Our target is a NUDIX hydrolase from Bacillales, possibly just one domain of it: MLSHIRVRAGALIMQDEALLMVKYDHPTRGVFYDFPAGGAEPGESLSETVLREAKEEANADVIVGPIAVVYEYVPQHNQKKYGSQHTLVMLFDCKLQASSVPSLPATPDPYEVDVVWLPLSQMHEVELYANIAPQLLDYVKQQRSIELIEEHTL
The binder we start from is an 81-residue helical miniprotein: DFFALLSSSSSDDARQVLDLYVTFLSYARLLREAAKRGNPAEAKRFARKARRSIERAADYSDDFSKELKEELEEEYRRILR

In silico complex, binder last:
């Protein structure tokens, strides 16, 4: 194992009171939604991870902003609900570049069926991975973000 | 191997092992399809995802991880044929 905690970085993109989400239809888990996100690769900053994952999963070209939400999954505390990997997910507040039109990639990941704008008013009506709809709505309302300080900018 | 690991695992671990194996097979297939289309960016993406599954398999057993690695090497051989 390369690390005790796997770090994932993802894009929180809001437009017209809707969040850009990836829709999955899993044979045993059913339909759920997640942000465009994934694990940091060796030599990749978290900002670079967000850029790559937004493009790969949603055809979204983004400008990466501050950290909006940090979520920790500890398998032992959740009866391994989302598997055995201790994970730290960092969601970055991103904006679409002017010409970007998100869509389902030509070759989606397994069980990825759509890329959608999910209205904030519908957040409680769907299954999210992770189940953080109240925290997402609170972030959108309060906009209390944290600046990521990158060593190379000092 | 995969079947031995399933039979010796708890029901929760067996489900996770099965899901991991199916996920790996999906990425290996997508890798082959991307290579067939001549799309190196997609091939690189799906190869990365398959390797991630190999790393996760080691959490359950070294034999499982080795089995997935051998299957990925066989997939590369099919691509290069």
């Amino acid at each position: 194992m390369l690390s005790h905690i796997r770090v994932r970085a993802g894009a929180l993109i809001m437009q017209d009171e809707a969040l850009l989400m990836v829709k999955y239809d899993h044979p045993t888990r059913g339909v759920f939604y997640d942000f465009p996100a994934g694990g940091a690769e060796p030599g990749e900053s978290l900002s670079e991870t967000v850029l790559r994952e937004a493009k790969e999963e949603a055809n979204a070209d983004v400008i990466v902003g501050p950290i909006a939400v940090v979520y920790e999954y500890v398998p032992q505390h959740n009866q391994k609900k989302y598997g055995s990997q201790h994970t730290l997910v960092m969601l970055f507040d991103c904006k679409l570049q002017a010409s970007s039109v998100p869509s389902l990639p030509a070759t989606p990941d397994p069980y990825e069926v759509d890329v959608v704008w999910l209205p904030l008013s519908q957040m409680h009506e769907v299954e999210l991975y992770a189940n953080i709809a109240p925290q997402l709505l609170d972030y959108v309302k309060q906009q209390r973000s944290i600046e990521l300080i990158e060593e190379h900018t000092l | 191997d995969f079947f031995a690991l399933l039979s010796s695992s708890s029901s929760d671990d067996a489900r996770q092992v099965l899901d991991l194996y199916v996920t790996f097979l999906s990425y290996a297939r997508l890798l082959r399809e991307a290579a067939k289309r001549g799309n190196p960016a997609e091939a690189k993406r799906f190869a990365r995802k398959a390797r991630r599954s190999i790393e996760r398999a080691a959490d359950y057993s070294d034999d499982f991880s080795k089995e997935l690695k051998e299957e990925l090497e066989e997939e590369y051989r099919r691509i290069l044929r």

NUDIX enzymes typically cleave nucleoside diphosphates linked to some other group. The patch of target we care about is rich in charge. It has acids at E41, E56, E57 and D109, and basic residues at R6, R8, R52, K80 and K81. Between them lie small or greasy loop residues such as S84, T107, P110 and Y111. Every structure and every binding result I describe is a computer's prediction, not a laboratory measurement. Each variant is compared with the working design, meaning the best one so far, and you may like to guess each result before I give it.

The first mutation is D59W, on the binder's third helix. The starting design has no binding arrangement the model is sure of, so we can't say what D59 touches. The effect of D59W on binding, judged against the working design, is a predicted reduction. The model still finds no reliable arrangement with W59, so the contacts can't tell us why. D59 stays.

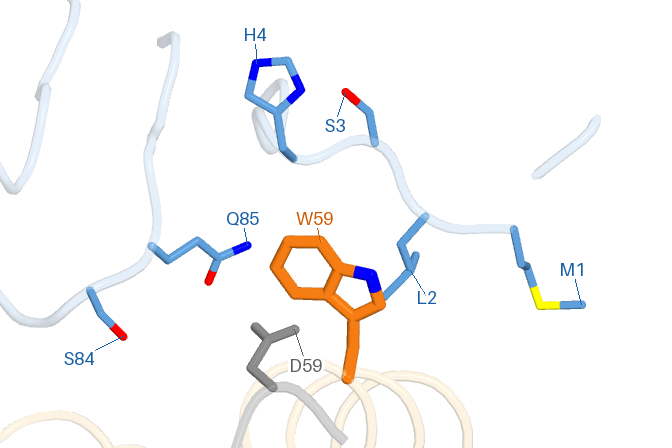
Close-up of D59W, with the old side chain in gray, the new one in orange and the target's residues, including S84 and Q85, in blue. In every panel, a dashed line is a polar contact in that particular model; the text goes by what most predictions agree on, which may be fewer bonds.

The next variant carries two mutations, D12Q on helix 2 and D59T on helix 3. Again, the old residues have no dependable contacts to describe. With the pair in place, predicted binding comes out stronger than for the working design. Now there is an interface to look at. Q12 hydrogen-bonds to the backbone of the target's Q79. T59 sits against S84 and hydrogen-bonds to it, through its own backbone as well. Small, polar threonine plausibly suits a serine neighbor, but the two mutations came together, so neither gets the credit alone. Both are carried forward.

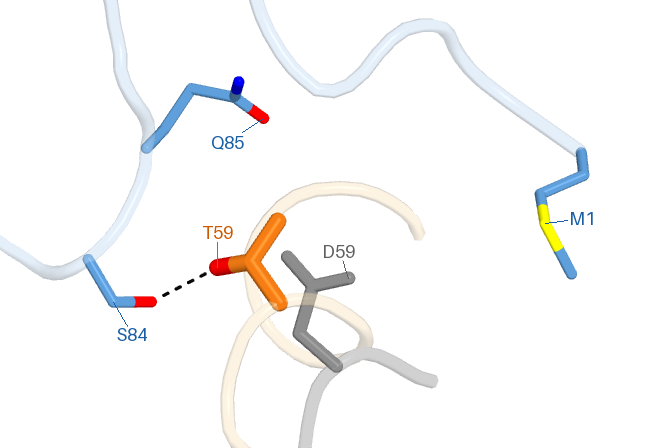
Close-up of D59T beside the target's S84 and Q85.

Now L30I, on helix 2. L30 rests against the target's P110. Within the binder, the L30I change is predicted not to alter its affinity for the target. I30 only grazes T107. Around it, Q12 gains a hydrogen bond to the backbone of K80 and K49 settles against D109, while Y27 leaves D109, K49 loses a salt bridge with E53, and T59 loses its backbone hydrogen bond to S84. Both side chains are greasy and similar in size, which may be why little changes overall. L30 stays.

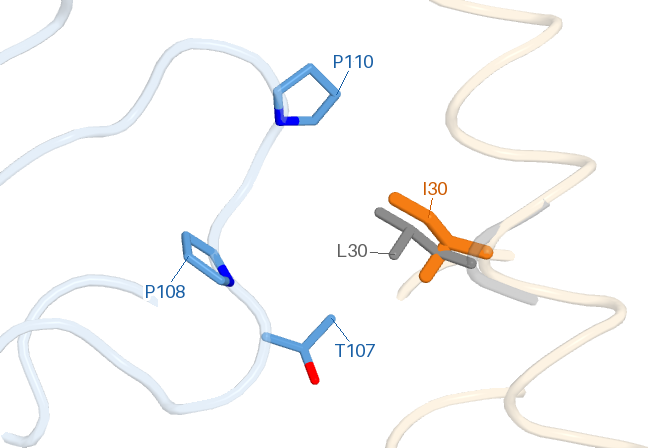
Close-up of L30I near the target's T107, P108 and P110.

Y27R is also on helix 2. Y27 lies against the target's D109 and P110. The effect of Y27R on binding, judged against the working design, is a predicted improvement. R27 keeps the contact with P110 and forms a salt bridge with D109. Nearby, the binder's R45 swaps its salt bridge with D109 for one with E57, and K49 trades its salt bridge with E53 for packing against D109. The likely reason is charge: arginine is positive and D109 is negative. R27 joins the working design.

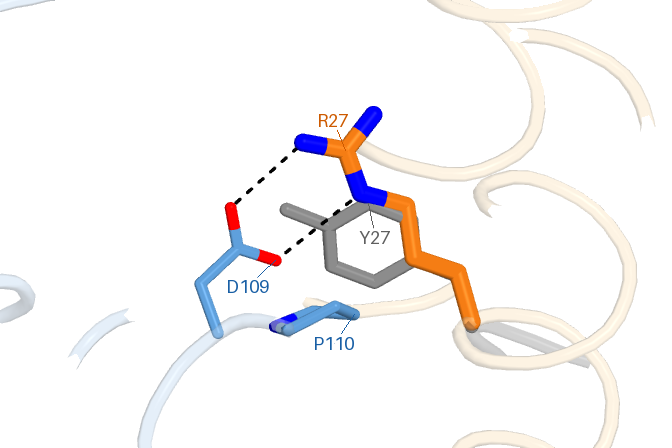
Close-up of Y27R at the target's D109 and P110.

Then T23I, one turn earlier on that helix. T23 makes only slight contact with the target's P110 and Y111. With T23I, predicted binding comes out about equal to the working design. I23 does press more firmly on Y111, as a larger, greasier side chain might, but the extra contact doesn't show up as stronger binding, and the contacts don't say why. T23 stays.

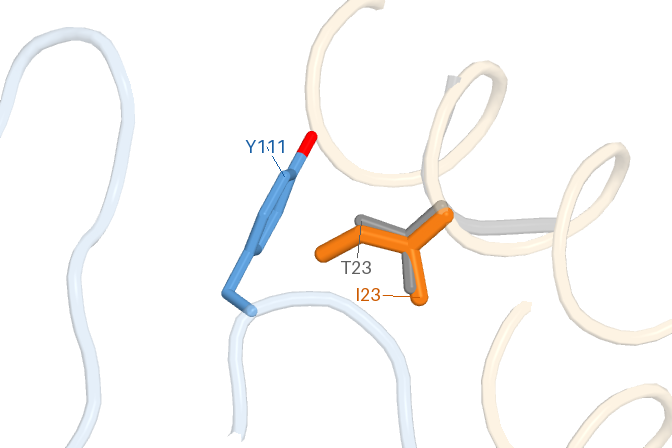
Close-up of T23I beside the target's Y111.

K49A takes us back to helix 3. K49 forms a salt bridge with the target's E57 and packs against D109. Within the binder, the K49A change is predicted to decrease its affinity for the target, and by a large margin. The model no longer settles on a way of docking. Alanine is short and uncharged, so it probably leaves these two acids without a partner. K49 stays.

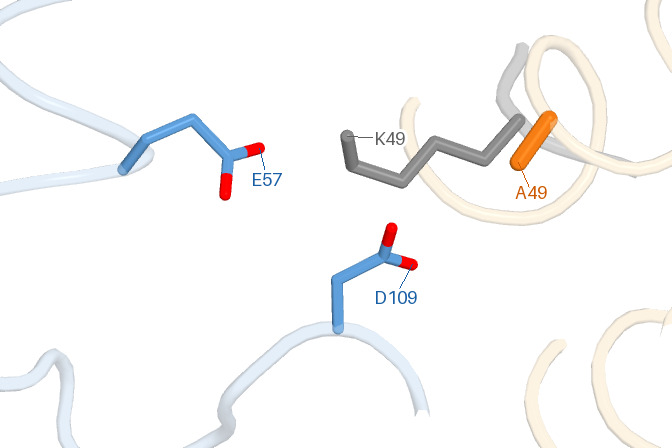
Close-up of K49A, laid onto the earlier design's pose, with the target's E57 and D109.

R56E reverses a charge further along helix 3. The binder's R56 has only light contact with the target's Y82 and S84. The effect of R56E on binding, judged against the working design, is predicted to be neutral. E56 lightly meets Y82 and Q85, and the binder's R52 picks up a hydrogen bond to Q85. With so little contact before or after, the charge here may simply count for little. R56 stays.

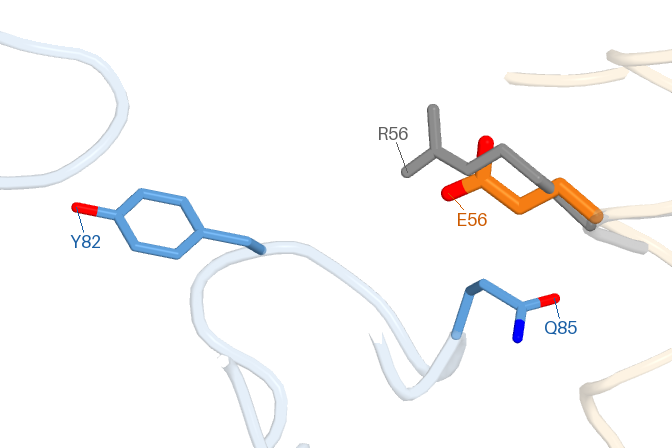
Close-up of R56E near the target's Y82 and Q85.

The next variant pairs V22A on helix 2 with E55H on helix 3. V22 just reaches the target's Y111, and E55 just reaches Q85. With both mutations, predicted binding comes out far weaker than for the working design, and the docking arrangement is lost. Such slight contacts don't explain so large a drop, and we can't tell which mutation is responsible. V22 and E55 stay.

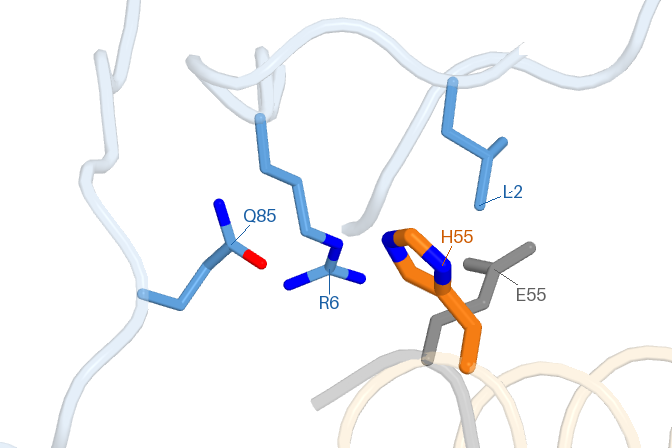
Close-up of E55H near the target's L2, R6 and Q85.

R52D is on helix 3. The binder's R52 sits close to the target's R6, positive beside positive. Within the binder, the R52D change is predicted to increase its affinity for the target. D52 only brushes R6, with no salt bridge listed, so the gain may come mostly from removing a repulsion. D52 is carried forward.

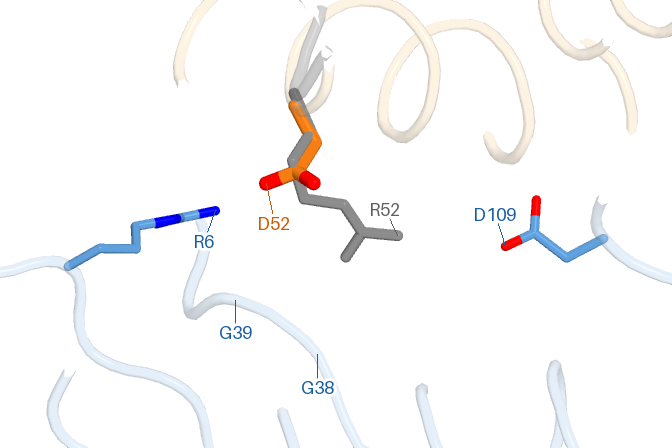
Close-up of R52D near the target's R6 and D109.

Another pair, both on helix 2: D19E and R27K. D19 hydrogen-bonds to the target's H26. R27 holds its salt bridge with D109 and packs on P110. The effect of D19E and R27K on binding, judged against the working design, is a large predicted reduction. No trustworthy arrangement remains. Both mutations preserve charge, so charge alone seems not to be enough here, though the pair can't show which site is the sensitive one. D19 and R27 stay.

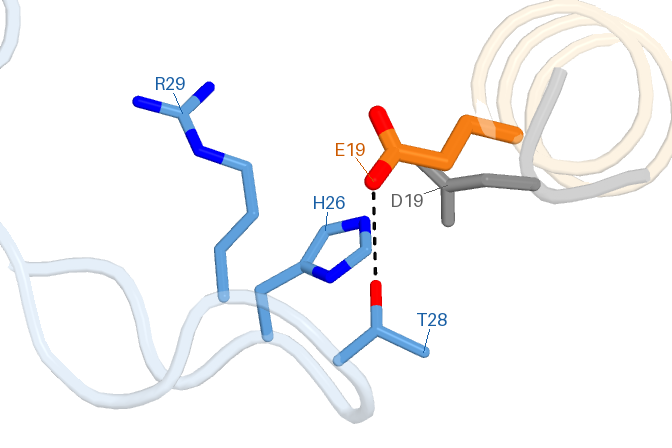
Close-up of D19E near the target's H26, T28 and R29.

F46N sits in the middle of the helix 3 contact surface. F46 packs against the target's T107. With F46N, predicted binding comes out far weaker than for the working design, and again the model can't place the binder with confidence. Asparagine is smaller and polar, so the likely loss is phenylalanine's broad, greasy surface. F46 stays.

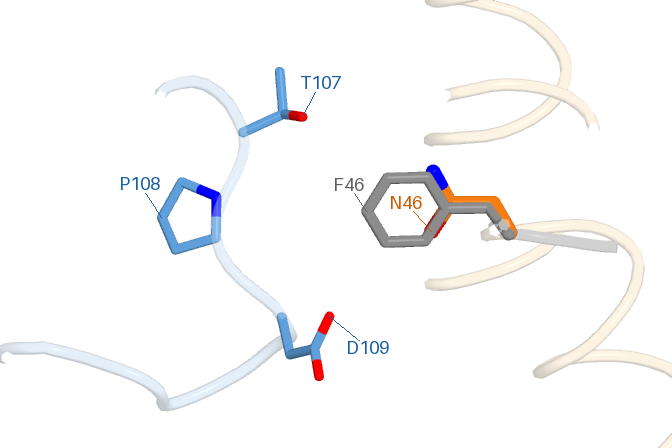
Close-up of F46N near the target's T107, P108 and D109.

Q12R returns to the start of helix 2. Q12 hydrogen-bonds to the backbone of the target's Q79. Within the binder, the Q12R change is predicted not to alter its affinity for the target. R12 makes the same hydrogen bond, which probably explains the tie. Q12 stays.

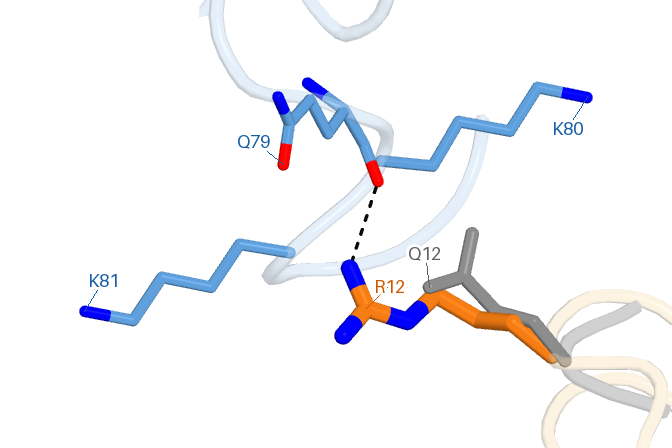
Close-up of Q12R near the target's Q79, K80 and K81.

Next come F46L and R48L together. F46 packs on the target's T107. R48 forms a salt bridge with E56 and packs on E41 and R52, although its charge matches that of R52. The effect of this pair on binding, judged against the working design, is a large predicted reduction, with no clear docking left. Leucine at 48 can't pair with an acid, which may be part of it, but the two losses can't be separated. F46 and R48 stay.

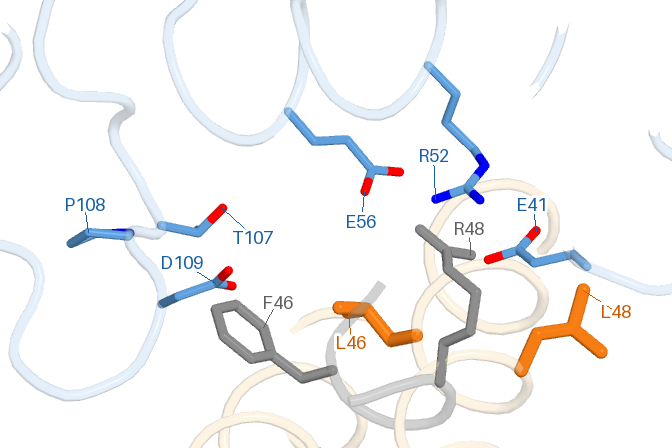
Close-up of F46L and R48L with the target's E41, R52, E56 and T107.

R48Y changes that second position alone. R48 still has its salt bridge with E56 and its packing on E41 and R52. With R48Y, predicted binding comes out weaker than for the working design. The binder shifts on the target, and Y48 keeps only E41. In the new position D13 hydrogen-bonds to S84 and V22 packs on P110, but D13 loses its salt bridge with K80, and Q12 and Q16 lose their hydrogen bonds to the backbones of Q79 and K80. Tyrosine is large enough to pack but has no positive charge to offer E56, a plausible reason for the drop. R48 stays.

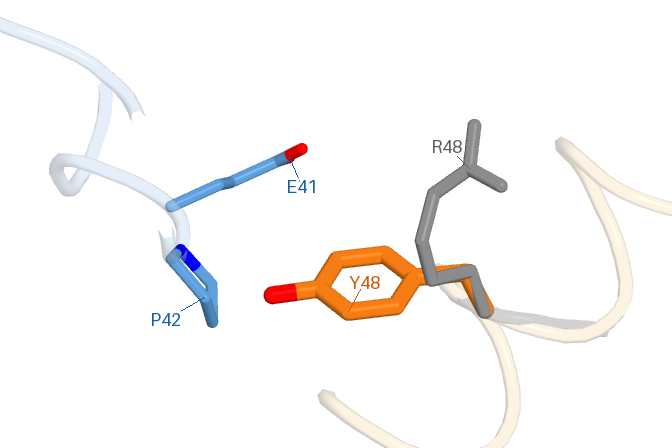
Close-up of R48Y, with the old binder laid onto the new pose, near the target's E41 and P42.

The next variant joins S26Q on helix 2 with E67P on helix 4. S26 packs on the target's P110, while E67 has no lasting contact with the target. Within the binder, these two changes are predicted to increase its affinity for the target. Q26 keeps P110 and adds a hydrogen bond to Y111, as a longer, polar side chain could. P67 touches nothing on the target. Elsewhere, R51 gains a salt bridge with E41 and R45 loses a hydrogen bond to the backbone of E56. The new contact is at 26, but the variant doesn't isolate it from E67P. Both mutations are carried forward.

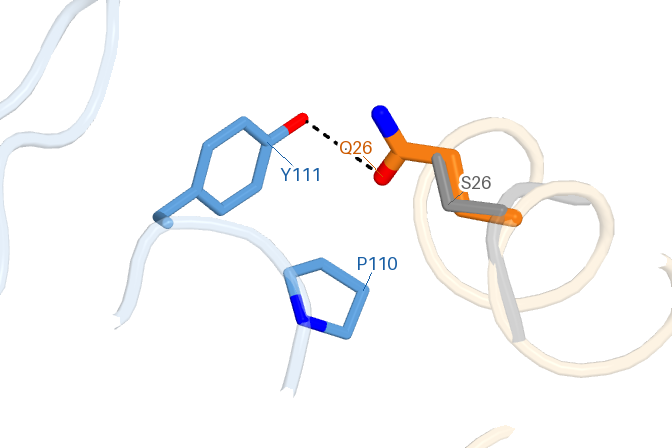
Close-up of S26Q at the target's P110 and Y111.

R56E comes up again, now in this newer background. Here the binder's R56 lies near the target's R8, like charge facing like. The effect of R56E on binding, judged against the working design, is predicted to be neutral. E56 packs on Q85, but K49 loses its salt bridge with D109, R51 loses the one with E41, and the binder's D52 ends up close to E41, negative near negative. Relief beside R8 may be offset by those losses. R56 stays.

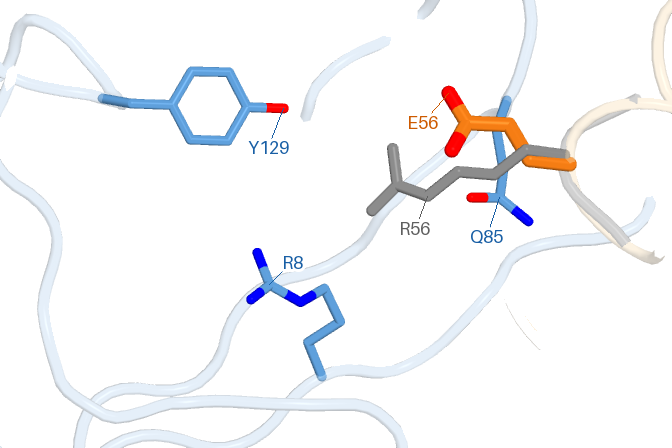
Close-up of R56E near the target's R8, Q85 and Y129.

Finally, R45Q and F46R together on helix 3. R45 packs on the target's E56, forms a salt bridge with E57 and hydrogen-bonds to the backbone of T107. F46 packs on T107. With the pair, predicted binding comes out weaker than for the working design. Q45 keeps only E56. R46 still packs on T107 and hydrogen-bonds to its backbone. K49 gains a salt bridge with E53 but lets go of D109, and R51 loses E41. Neutral glutamine can't replace the charge opposite E57, which may matter, but the pair leaves the blame shared. R45 and F46 stay.

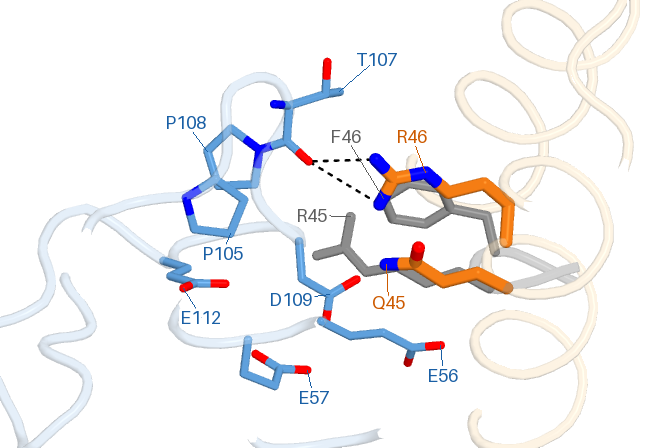
Close-up of R45Q and F46R with the target's E56, E57, T107 and D109.

So the best design overall is the one carrying D12Q, D59T, Y27R, R52D, S26Q and E67P, predicted to bind far better than the start: DFFALLSSSSSQDARQVLDLYVTFLQRARLLREAAKRGNPAEAKRFARKARDSIERAATYSDDFSKPLKEELEEEYRRILR

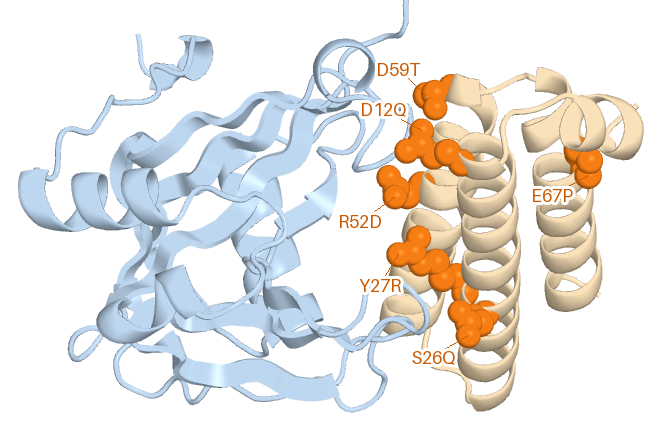
The whole final complex, with the target in pale blue, the binder in pale orange and the side chains that differ from the start as orange spheres.

What does this target want from a binder? Above all, the predictions favor positive side chains facing its acids. K49 serves E57 and D109, and alanine there is very costly. R27 serves D109 and does better than tyrosine. R48 serves E56 and does better than tyrosine. R45 and R51 make similar pairings with E57 and E41, though neither has been tested alone.

Between those charges, position 46 favors phenylalanine against T107. Asparagine fails badly there in the model; leucine and arginine also appear in weaker variants, but never alone. Along helix 2, D19 at H26 and Q26 at P110 and Y111 look useful, with the doubt that belongs to paired mutations. Position 12 accepts glutamine or arginine, and 23 and 30 tolerate isoleucine.

Near S84, threonine at 59 looks suitable, again from a pair, while tryptophan was unfavorable in the starting design. Near R6, the predictions favor aspartate over arginine at 52. Position 56 seems indifferent to the sign of its charge. The things to avoid, then, are a positive charge at 52 beside R6, and the loss of the positive charges at 48 and 49 or of the aromatic ring at 46.